Antibody mutations at the interface with CcmK

The target is the carbon dioxide-concentrating mechanism protein CcmK: MNGNALGLIETMGLVCLITSVDAMLKAASVELASPIIKLDGGVVSVMVRGDVSSVRAAVEAGAEAASKSGELRAAHVIPRPGQAIVQAYAGGSR

The starting antibody Fv, numbered sequentially along each chain, is: VH: QVQLVQSGAEVKKPGASVKVSCKASGYTFASFFLHWVRQAPGQGLEWMGYIHLRLKVTKYNEKFKGKATMTSDTSASTAYMELSSLRSDDTAVYYCARGGFPSPWDLAYWGQGTTVTVSS VL: DIVMTQSPSTLSASVGDRVTITCKASQSIDSDLAWYQQKPGKAPKLLISDANKLQSGVPSRFSGSGSGTEFTLTISSLQPDDFATYFCQQSYNDTLTFGQGTKLEIK

Backbone model:
């Protein structure tokens, strides 16, 4: 995969997250960088990876879709993540 | 609705330590990067580091490694920054700040600041 | 680290003036630049992100421009509320750095 940017979406509930992921993958050339992560209280999250412009487009579309279909909790676009952020998922989230 | 409320002013002697708190409300505390920024009297802003609980990442500005320790208590929605071996040039206002949406590096929300004065 | 250099350090102006503050980066940061306003005794306030995106609630007389290494903050018609210190900050990477600040004073 080309590019080092990371995108993150957190939602309340899996259905909202899946809707968001669908929007992200349709909006830009990004790939999943993590499995779906289950957090306390029904919060779920996922990361995507790609070049900066693709990740921005994906997260914008995904956040919009999540907000329309349910409860968006957080979204991040990290264009040039530092080593600590990359290693938090051990590069192995793929 | 996002609020960051910091602990009160501190006066310390050289060699002491201080622990500043930052209580967050109005958002999911563990889901966002929380930054610490300092401002010495009459000086500019200096980024000290960030912490993100969900991602379990901490990054320090190299200048403050060994000086500053950032921690948090998720159950209290509170972040802490401890400064050790204080010197007079550690006198500053210390801010906590949260990234905006979606960019975590644009600091959209700030605490009111905590003044730490180090004098003999 | 990416060094951010602001000019001028101090700017004196009158209400109604058009003022421009410049920020230079030591390397290209694309358009990843934020501008902050800070009044005495107060925390900084984010005005502009991504070089030119005005934050909600910020008056339209504020604008930002630039890309690469040179950026400007412009106030088209200075108001009494605008006398403050202004900082730029690169948001290009996760080692955040600020310019040294520009104090805007009433003439």
């Amino acid at each position: 995969m080309n590019g080092n940017a990371l995108g993150l979406i957190e939602t309340m509930g899996l259905v909202c997250l899946i809707t968001s992921v669908d929007a992200m993958l349709k909006a830009a050339s990004v790939e999943l960088a993590s499995p779906i992560i289950k957090l306390d209280g029904g919060v779920v999250s996922v990361m995507v990876r790609g070049d900066v412009s693709s990740v921005r487009a994906a997260v914008e579309a995904g956040a919009e879709a999540a907000s329309k279909s349910g409860e968006l909790r957080a979204a991040h676009v990290i264009p040039r993540p530092g080593q600590a952020i990359v290693q938090a998922y051990a590069g192995g989230s793929r | 609705q996002v609020q960051l409320v910091q602990s009160g002013a501190e006066v310390k002697k050289p060699g002491a330590s201080v622990k500043v708190s930052c209580k967050a409300s109005g958002y999911t505390f563990a889901s966002f990067f929380l930054h610490w920024v300092r401002q010495a009297p009459g000086q500019g802003l200096e980024w000290m580091g960030y912490i993100h609980l969900r991602l379990k990442v901490t990054k320090y500005n190299e200048k403050f490694k060994g000086k500053a320790t950032m921690t948090s208590d998720t159950s209290a929605s509170t972040a802490y920054m401890e400064l050790s071996s204080l010197r007079s040039d550690d006198t500053a206002v210390y801010y906590c700040a949260r990234g905006g949406f979606p960019s975590p590096w644009d600091l959209a929300y700030w605490g009111q600041g905590t003044t730490v004065t180090v004098s003999s | 680290d990416i060094v951010m250099t602001q000019s001028p350090s101090t700017l004196s102006a009158s209400v109604g003036d058009r003022v421009t503050i410049t920020c230079k980066a030591s390397q290209s940061i694309d358009s990843d630049l934020a501008w902050y306003q800070q009044k005495p005794g107060k925390a900084p306030k984010l005005l502009i992100s991504d070089a030119n995106k005005l934050q909600s609630g910020v008056p339209s007389r504020f604008s930002g421009s630039g890309s690469g290494t040179e950026f400007t903050l412009t106030i088209s018609s200075l108001q009494p509320d605008d006398f403050a210190t202004y900082f730029c900050q690169q948001s290009y990477n996760d080692t955040l750095t600020f310019g040294q600040g520009t104090k805007l004073e009433i003439k």

All structures and binding effects described here come from computation, and none has been measured.

Trial 1 makes heavy-chain Gly99Lys in CDR-H3, and predicted binding is much weaker. The glycine has no consistent contact with the target, and the lysine variant cannot be placed reliably. A long, charged side chain may disturb the base of the loop, though no contacts are available to confirm this. The starting design remains the incumbent, the best design so far.

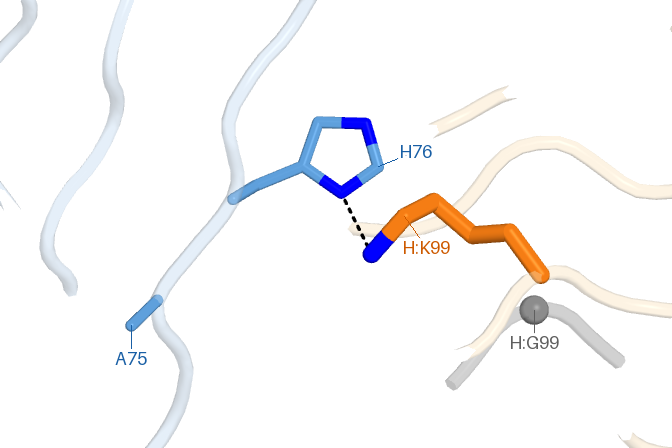
Heavy-chain Gly99Lys is shown with the old side chain in gray, the new one in orange, and target Ala75 and His76 in blue. Throughout, dashed lines are the polar contacts of just the one model drawn; a bond that most other predictions lack is treated as absent in the text.

In trial 2, heavy-chain Leu55Ile in CDR-H2 leaves predicted binding about the same. Leucine only grazes target Leu8 and Ala88, whereas isoleucine rests against target Ala88 and Tyr89. Meanwhile, heavy-chain Phe33 loses its contact with target His76. The gain and loss may cancel, and leucine stays.

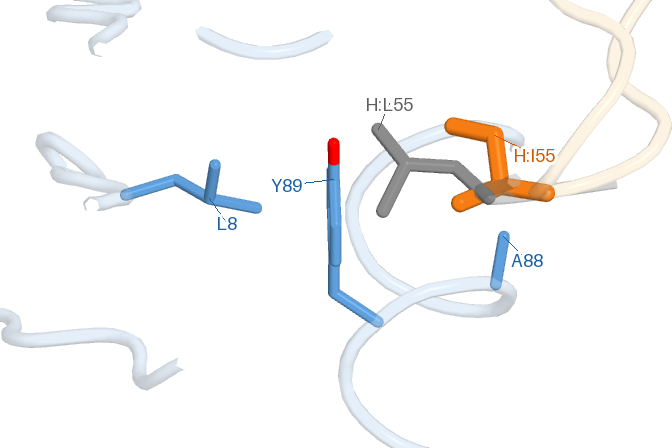
Heavy-chain Leu55Ile is shown with target Leu8, Ala88 and Tyr89.

Trial 3, light-chain Asn93Gln in CDR-L3, scores level with the incumbent. Neither amide engages the target consistently, so extra length alone seems to offer little. The contact between heavy-chain Phe33 and target His76 drops out again, at no evident cost. The mutation is not kept.

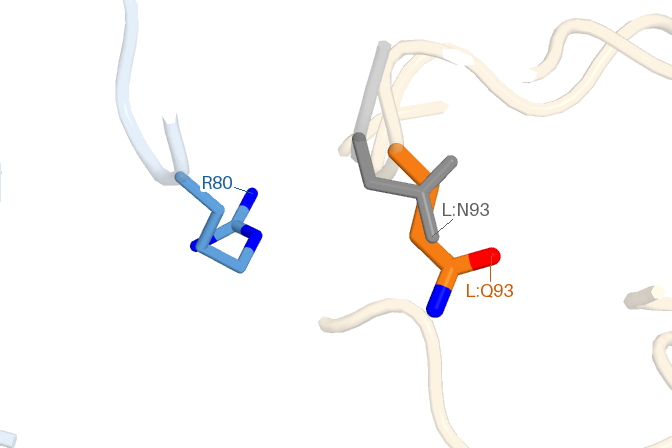
Light-chain Asn93Gln appears with target Arg80.

Heavy-chain Ser31Trp in CDR-H1, trial 4, is computed to be strongly unfavorable. Serine hydrogen-bonds to target Glu10 and makes a backbone hydrogen bond to target His76. With tryptophan, no dependable binding arrangement emerges. The large indole probably cannot fit where a small hydroxyl meets the carboxylate, and serine is retained.

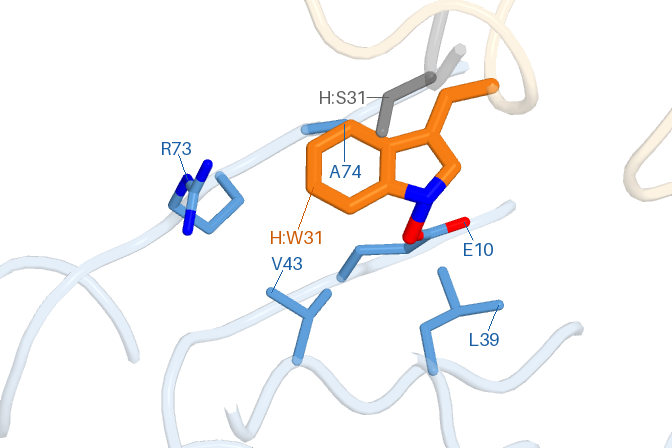
Heavy-chain Ser31Trp is drawn with target Glu10, Leu39, Val43, Arg73 and Ala74.

Trial 5 introduces heavy-chain Trp105Asp in CDR-H3, and the predicted effect is negative. Tryptophan lies against target Ile78 and Ile85, while aspartate finds no lasting partner. A broad ring can cover these nonpolar side chains, but a short carboxylate prefers water, so the likely cost is lost hydrophobic burial. The incumbent stands.

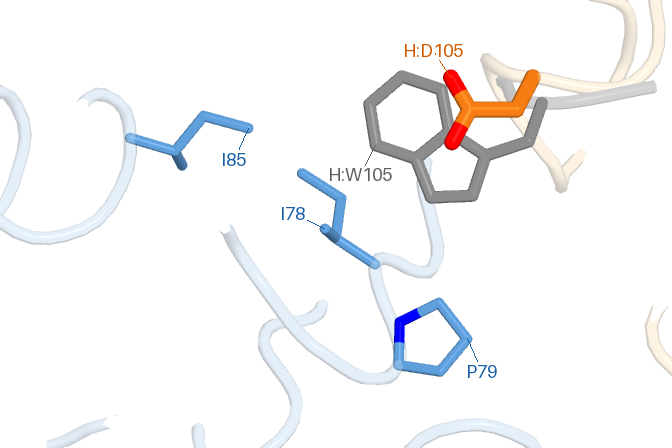
Heavy-chain Trp105Asp is shown with target Ile78, Pro79 and Ile85.

With heavy-chain Phe32Tyr in CDR-H1, trial 6, predicted binding is essentially unchanged. Both rings sit against target Ala74 and His76. Tyrosine adds a hydrogen bond to the backbone of target Arg73, but heavy-chain Thr28 loses its own bond to that arginine. This looks like an even exchange of polar contacts around a preserved aromatic ring. Phenylalanine stays.

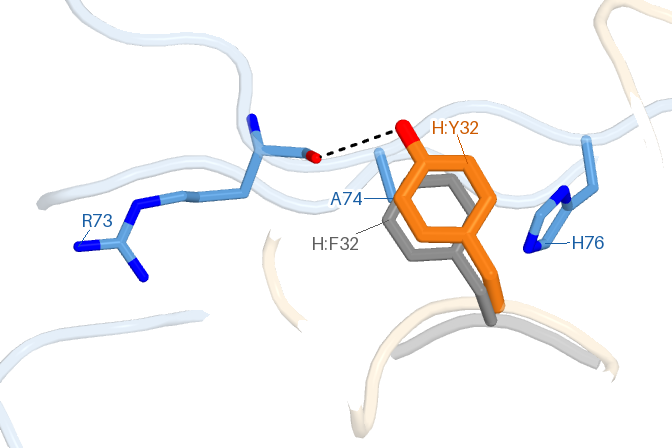
Heavy-chain Phe32Tyr appears with target Arg73, Ala74 and His76.

Trial 7, light-chain Asp30Phe in CDR-L1, scores below the incumbent. Aspartate makes only glancing contact with target Arg80, and phenylalanine makes no persistent contact at all. Opposite charges attract even without close packing, so the mutation may give up a useful attraction while leaving a hydrophobic ring exposed. It is discarded.

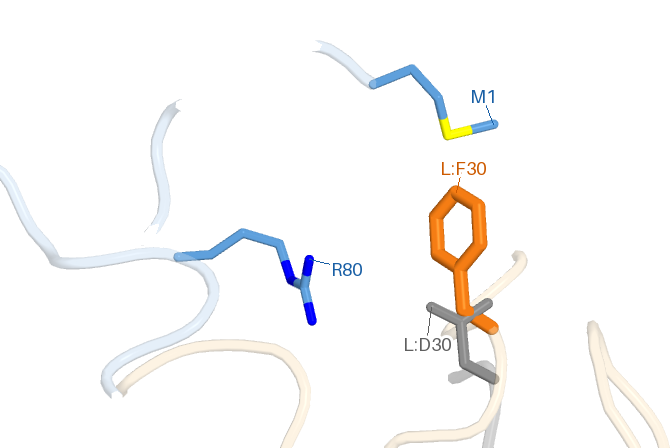
Light-chain Asp30Phe is drawn with target Met1 and Arg80.

In trial 8, heavy-chain Tyr50Lys in CDR-H2 has a large negative predicted effect. Tyrosine just brushes target Ile85, and the placement of the lysine variant is uncertain. So light a contact does not explain so large a loss. The ring may help support the neighboring binding loops, and the incumbent keeps it.

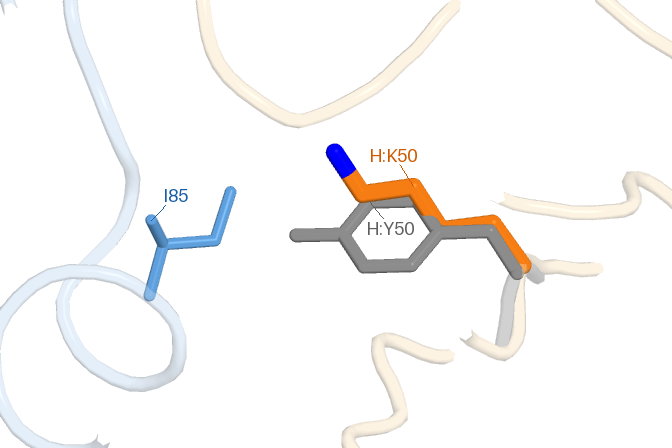
Heavy-chain Tyr50Lys, superimposed on the earlier design's pose, is shown with target Ile85.

Trial 9 makes heavy-chain Arg54Val in CDR-H2, and predicted binding is weaker. Arginine forms a salt bridge with target Glu10 and leans on target Leu39, whereas valine touches only target Ile37. Heavy-chain Pro104 gains packing against target His76, but that histidine loses its backbone hydrogen bond with heavy-chain Ser31 and its packing with heavy-chain Phe33. Heavy-chain Pro102 also stops packing against target Val77. Valine apparently cannot replace the reach and charge of arginine, which is retained.

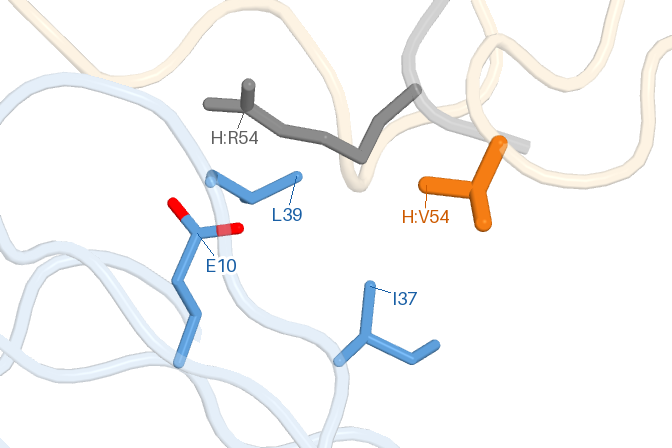
Heavy-chain Arg54Val appears with target Glu10, Ile37 and Leu39.

Light-chain Tyr92Leu in CDR-L3, trial 10, is computed to be favorable. Tyrosine both packs against target Arg80 and makes a backbone hydrogen bond to it. Leucine keeps only the packing, and light-chain Asn93 now also meets that arginine. The salt bridge from light-chain Asp32 to target Arg80 disappears, as does the contact between heavy-chain Phe33 and target His76. These changes do not readily explain the gain, though the smaller side chain may let the loop settle around the arginine. This variant becomes the incumbent.

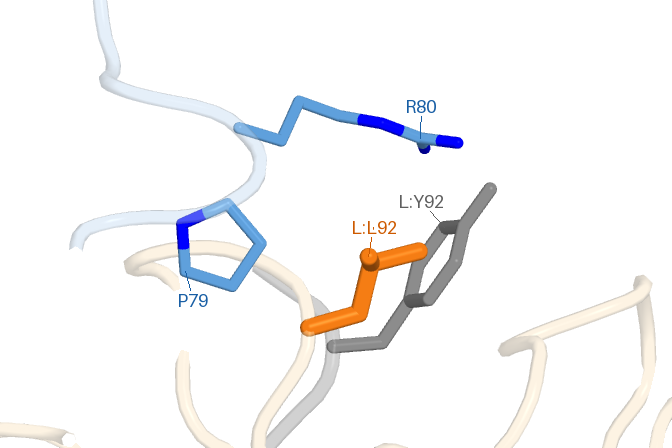
Light-chain Tyr92Leu is drawn with target Pro79 and Arg80.

Trial 11 adds light-chain Asn93Glu in CDR-L3, and predicted binding is stronger. Glutamate preserves the asparagine's packing against target Arg80 and adds a salt bridge to it. Heavy-chain Phe33 regains target His76, and light-chain Leu92 reaches target Pro79. The similarly sized glutamine made no difference in trial 3, which points to charge as the useful feature, although that trial still had light-chain Tyr92 next door. The incumbent now carries light-chain Tyr92Leu + Asn93Glu.

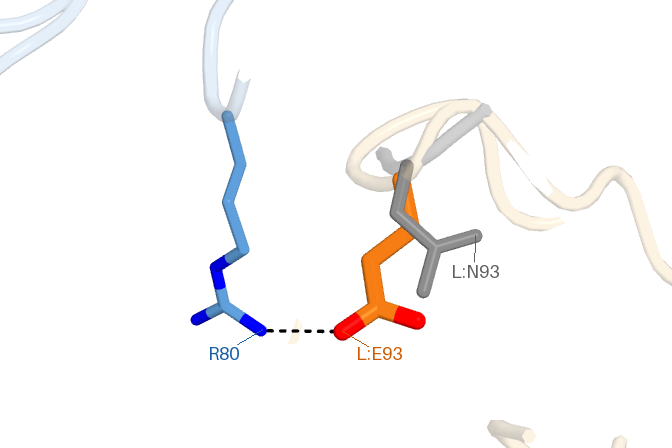
Light-chain Asn93Glu is shown with target Arg80.

Trial 12, heavy-chain Ser31Tyr in CDR-H1, scores far below the incumbent. Tyrosine keeps the backbone hydrogen bond to target His76 and lies against target Leu39 and Val43, but the bond to target Glu10 is gone. Elsewhere, heavy-chain Tyr50 gains packing with target Ile85, and light-chain Asp94 bonds to the backbone of target Gly82. The added contacts do not compensate. Together with the tryptophan result, this suggests that the site needs a small hydrogen-bonding residue, and serine stays.

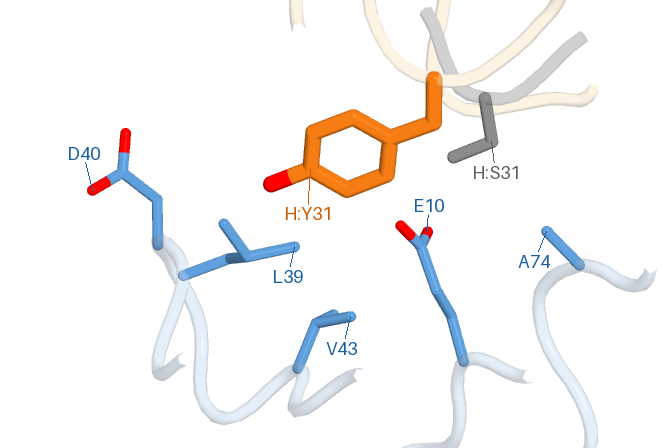
Heavy-chain Ser31Tyr appears with target Glu10, Leu39, Asp40, Val43 and Ala74.

For light-chain Asp32Leu in CDR-L1, trial 13, the predicted effect is positive. The aspartate's salt bridge with target Arg56 gives way to leucine packing against target Pro79. Light-chain Leu92 leaves that proline and forms a backbone-to-backbone hydrogen bond with target Arg80, while light-chain Asp94 bonds to the backbone of target Gly82. The nonpolar fit and new hydrogen bonds appear to outweigh both the lost bridge and a potentially repulsive approach of light-chain Lys53 to target Arg56. The mutation joins the incumbent.

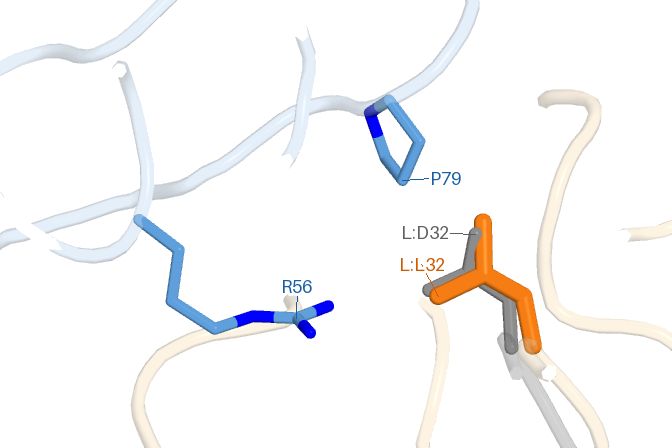
Light-chain Asp32Leu is drawn with target Arg56 and Pro79.

In trial 14, heavy-chain Phe101Leu in CDR-H3 is computed to be unfavorable. In the incumbent, phenylalanine spans Glu60 and Ala63 on a target helix and Ala75 on a target strand. Leucine reaches only target Ala75, and the backbone bond between light-chain Leu92 and target Arg80 is lost as well. Bridging helix and strand seems to require the breadth of the ring, so phenylalanine is kept.

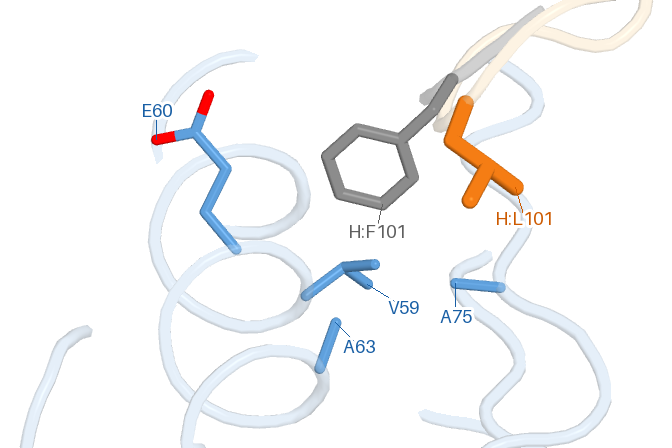
Heavy-chain Phe101Leu is shown with target Val59, Glu60, Ala63 and Ala75.

Trial 15 makes heavy-chain Phe32Leu in CDR-H1, and predicted binding is far weaker. Leucine still touches target Ala74 but replaces the ring's packing against target His76 with a backbone hydrogen bond. Neighboring heavy-chain Ser31 loses its bonds to both target Glu10 and His76. New contacts from heavy-chain Phe29, His52 and Phe101 to target Leu72, Tyr89 and Val59, respectively, do not make up the difference. Since tyrosine was tolerated here, an aromatic ring probably holds this loop in register. The incumbent is unchanged.

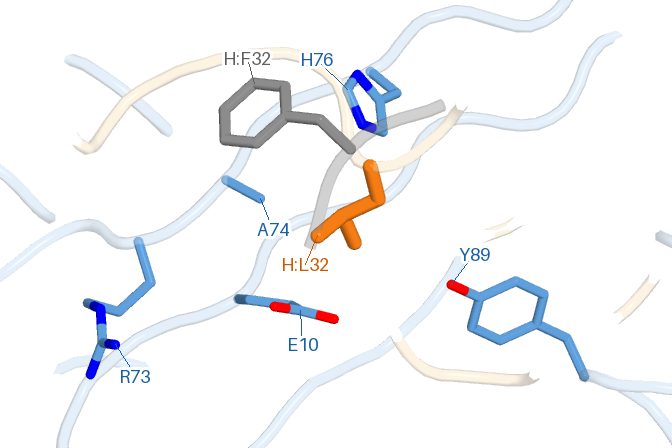
Heavy-chain Phe32Leu appears with target Glu10, Arg73, Ala74, His76 and Tyr89.

The best design overall carries light-chain Asp32Leu + Tyr92Leu + Asn93Glu. Its interface is modelled with confidence, and its predicted binding is much stronger than that of the starting antibody.

Its sequence is: VH: QVQLVQSGAEVKKPGASVKVSCKASGYTFASFFLHWVRQAPGQGLEWMGYIHLRLKVTKYNEKFKGKATMTSDTSASTAYMELSSLRSDDTAVYYCARGGFPSPWDLAYWGQGTTVTVSS VL: DIVMTQSPSTLSASVGDRVTITCKASQSIDSLLAWYQQKPGKAPKLLISDANKLQSGVPSRFSGSGSGTEFTLTISSLQPDDFATYFCQQSLEDTLTFGQGTKLEIK

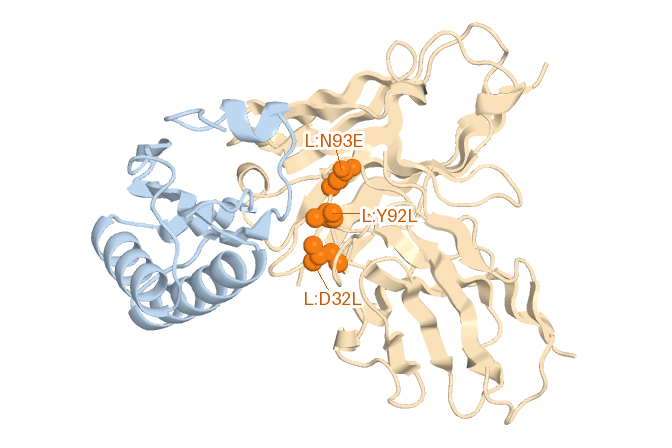
The whole final complex is shown with the target in pale blue, the binder in pale orange, and the side chains of light-chain Asp32Leu + Tyr92Leu + Asn93Glu as orange spheres.

Against CcmK, the predictions favor preserving the heavy-chain contacts. Target Glu10 is best served by a small hydrogen-bond donor at heavy-chain position 31 and a long, positive side chain at heavy-chain position 54. Aromatic rings suit heavy-chain position 32 over target Ala74 and His76, heavy-chain position 101 across target Glu60, Ala63 and Ala75, and heavy-chain position 105 over target Ile78 and Ile85. Heavy-chain Phe33 shares that isoleucine patch, and heavy-chain Pro102 pairs with the backbone of target Val77, though neither was varied.

The predicted gains come from the light chain, around target Pro79 and Arg80. There the favored residues are leucines at light-chain positions 32 and 92 and an acidic side chain at light-chain position 93, with light-chain Asp30 retained. The predictions disfavor bulk at heavy-chain position 31, lysine in place of heavy-chain Tyr50 or Gly99, and smaller nonaromatic replacements for the central heavy-chain rings. They also favor keeping the bonds to target Glu10 over trading them for extra packing.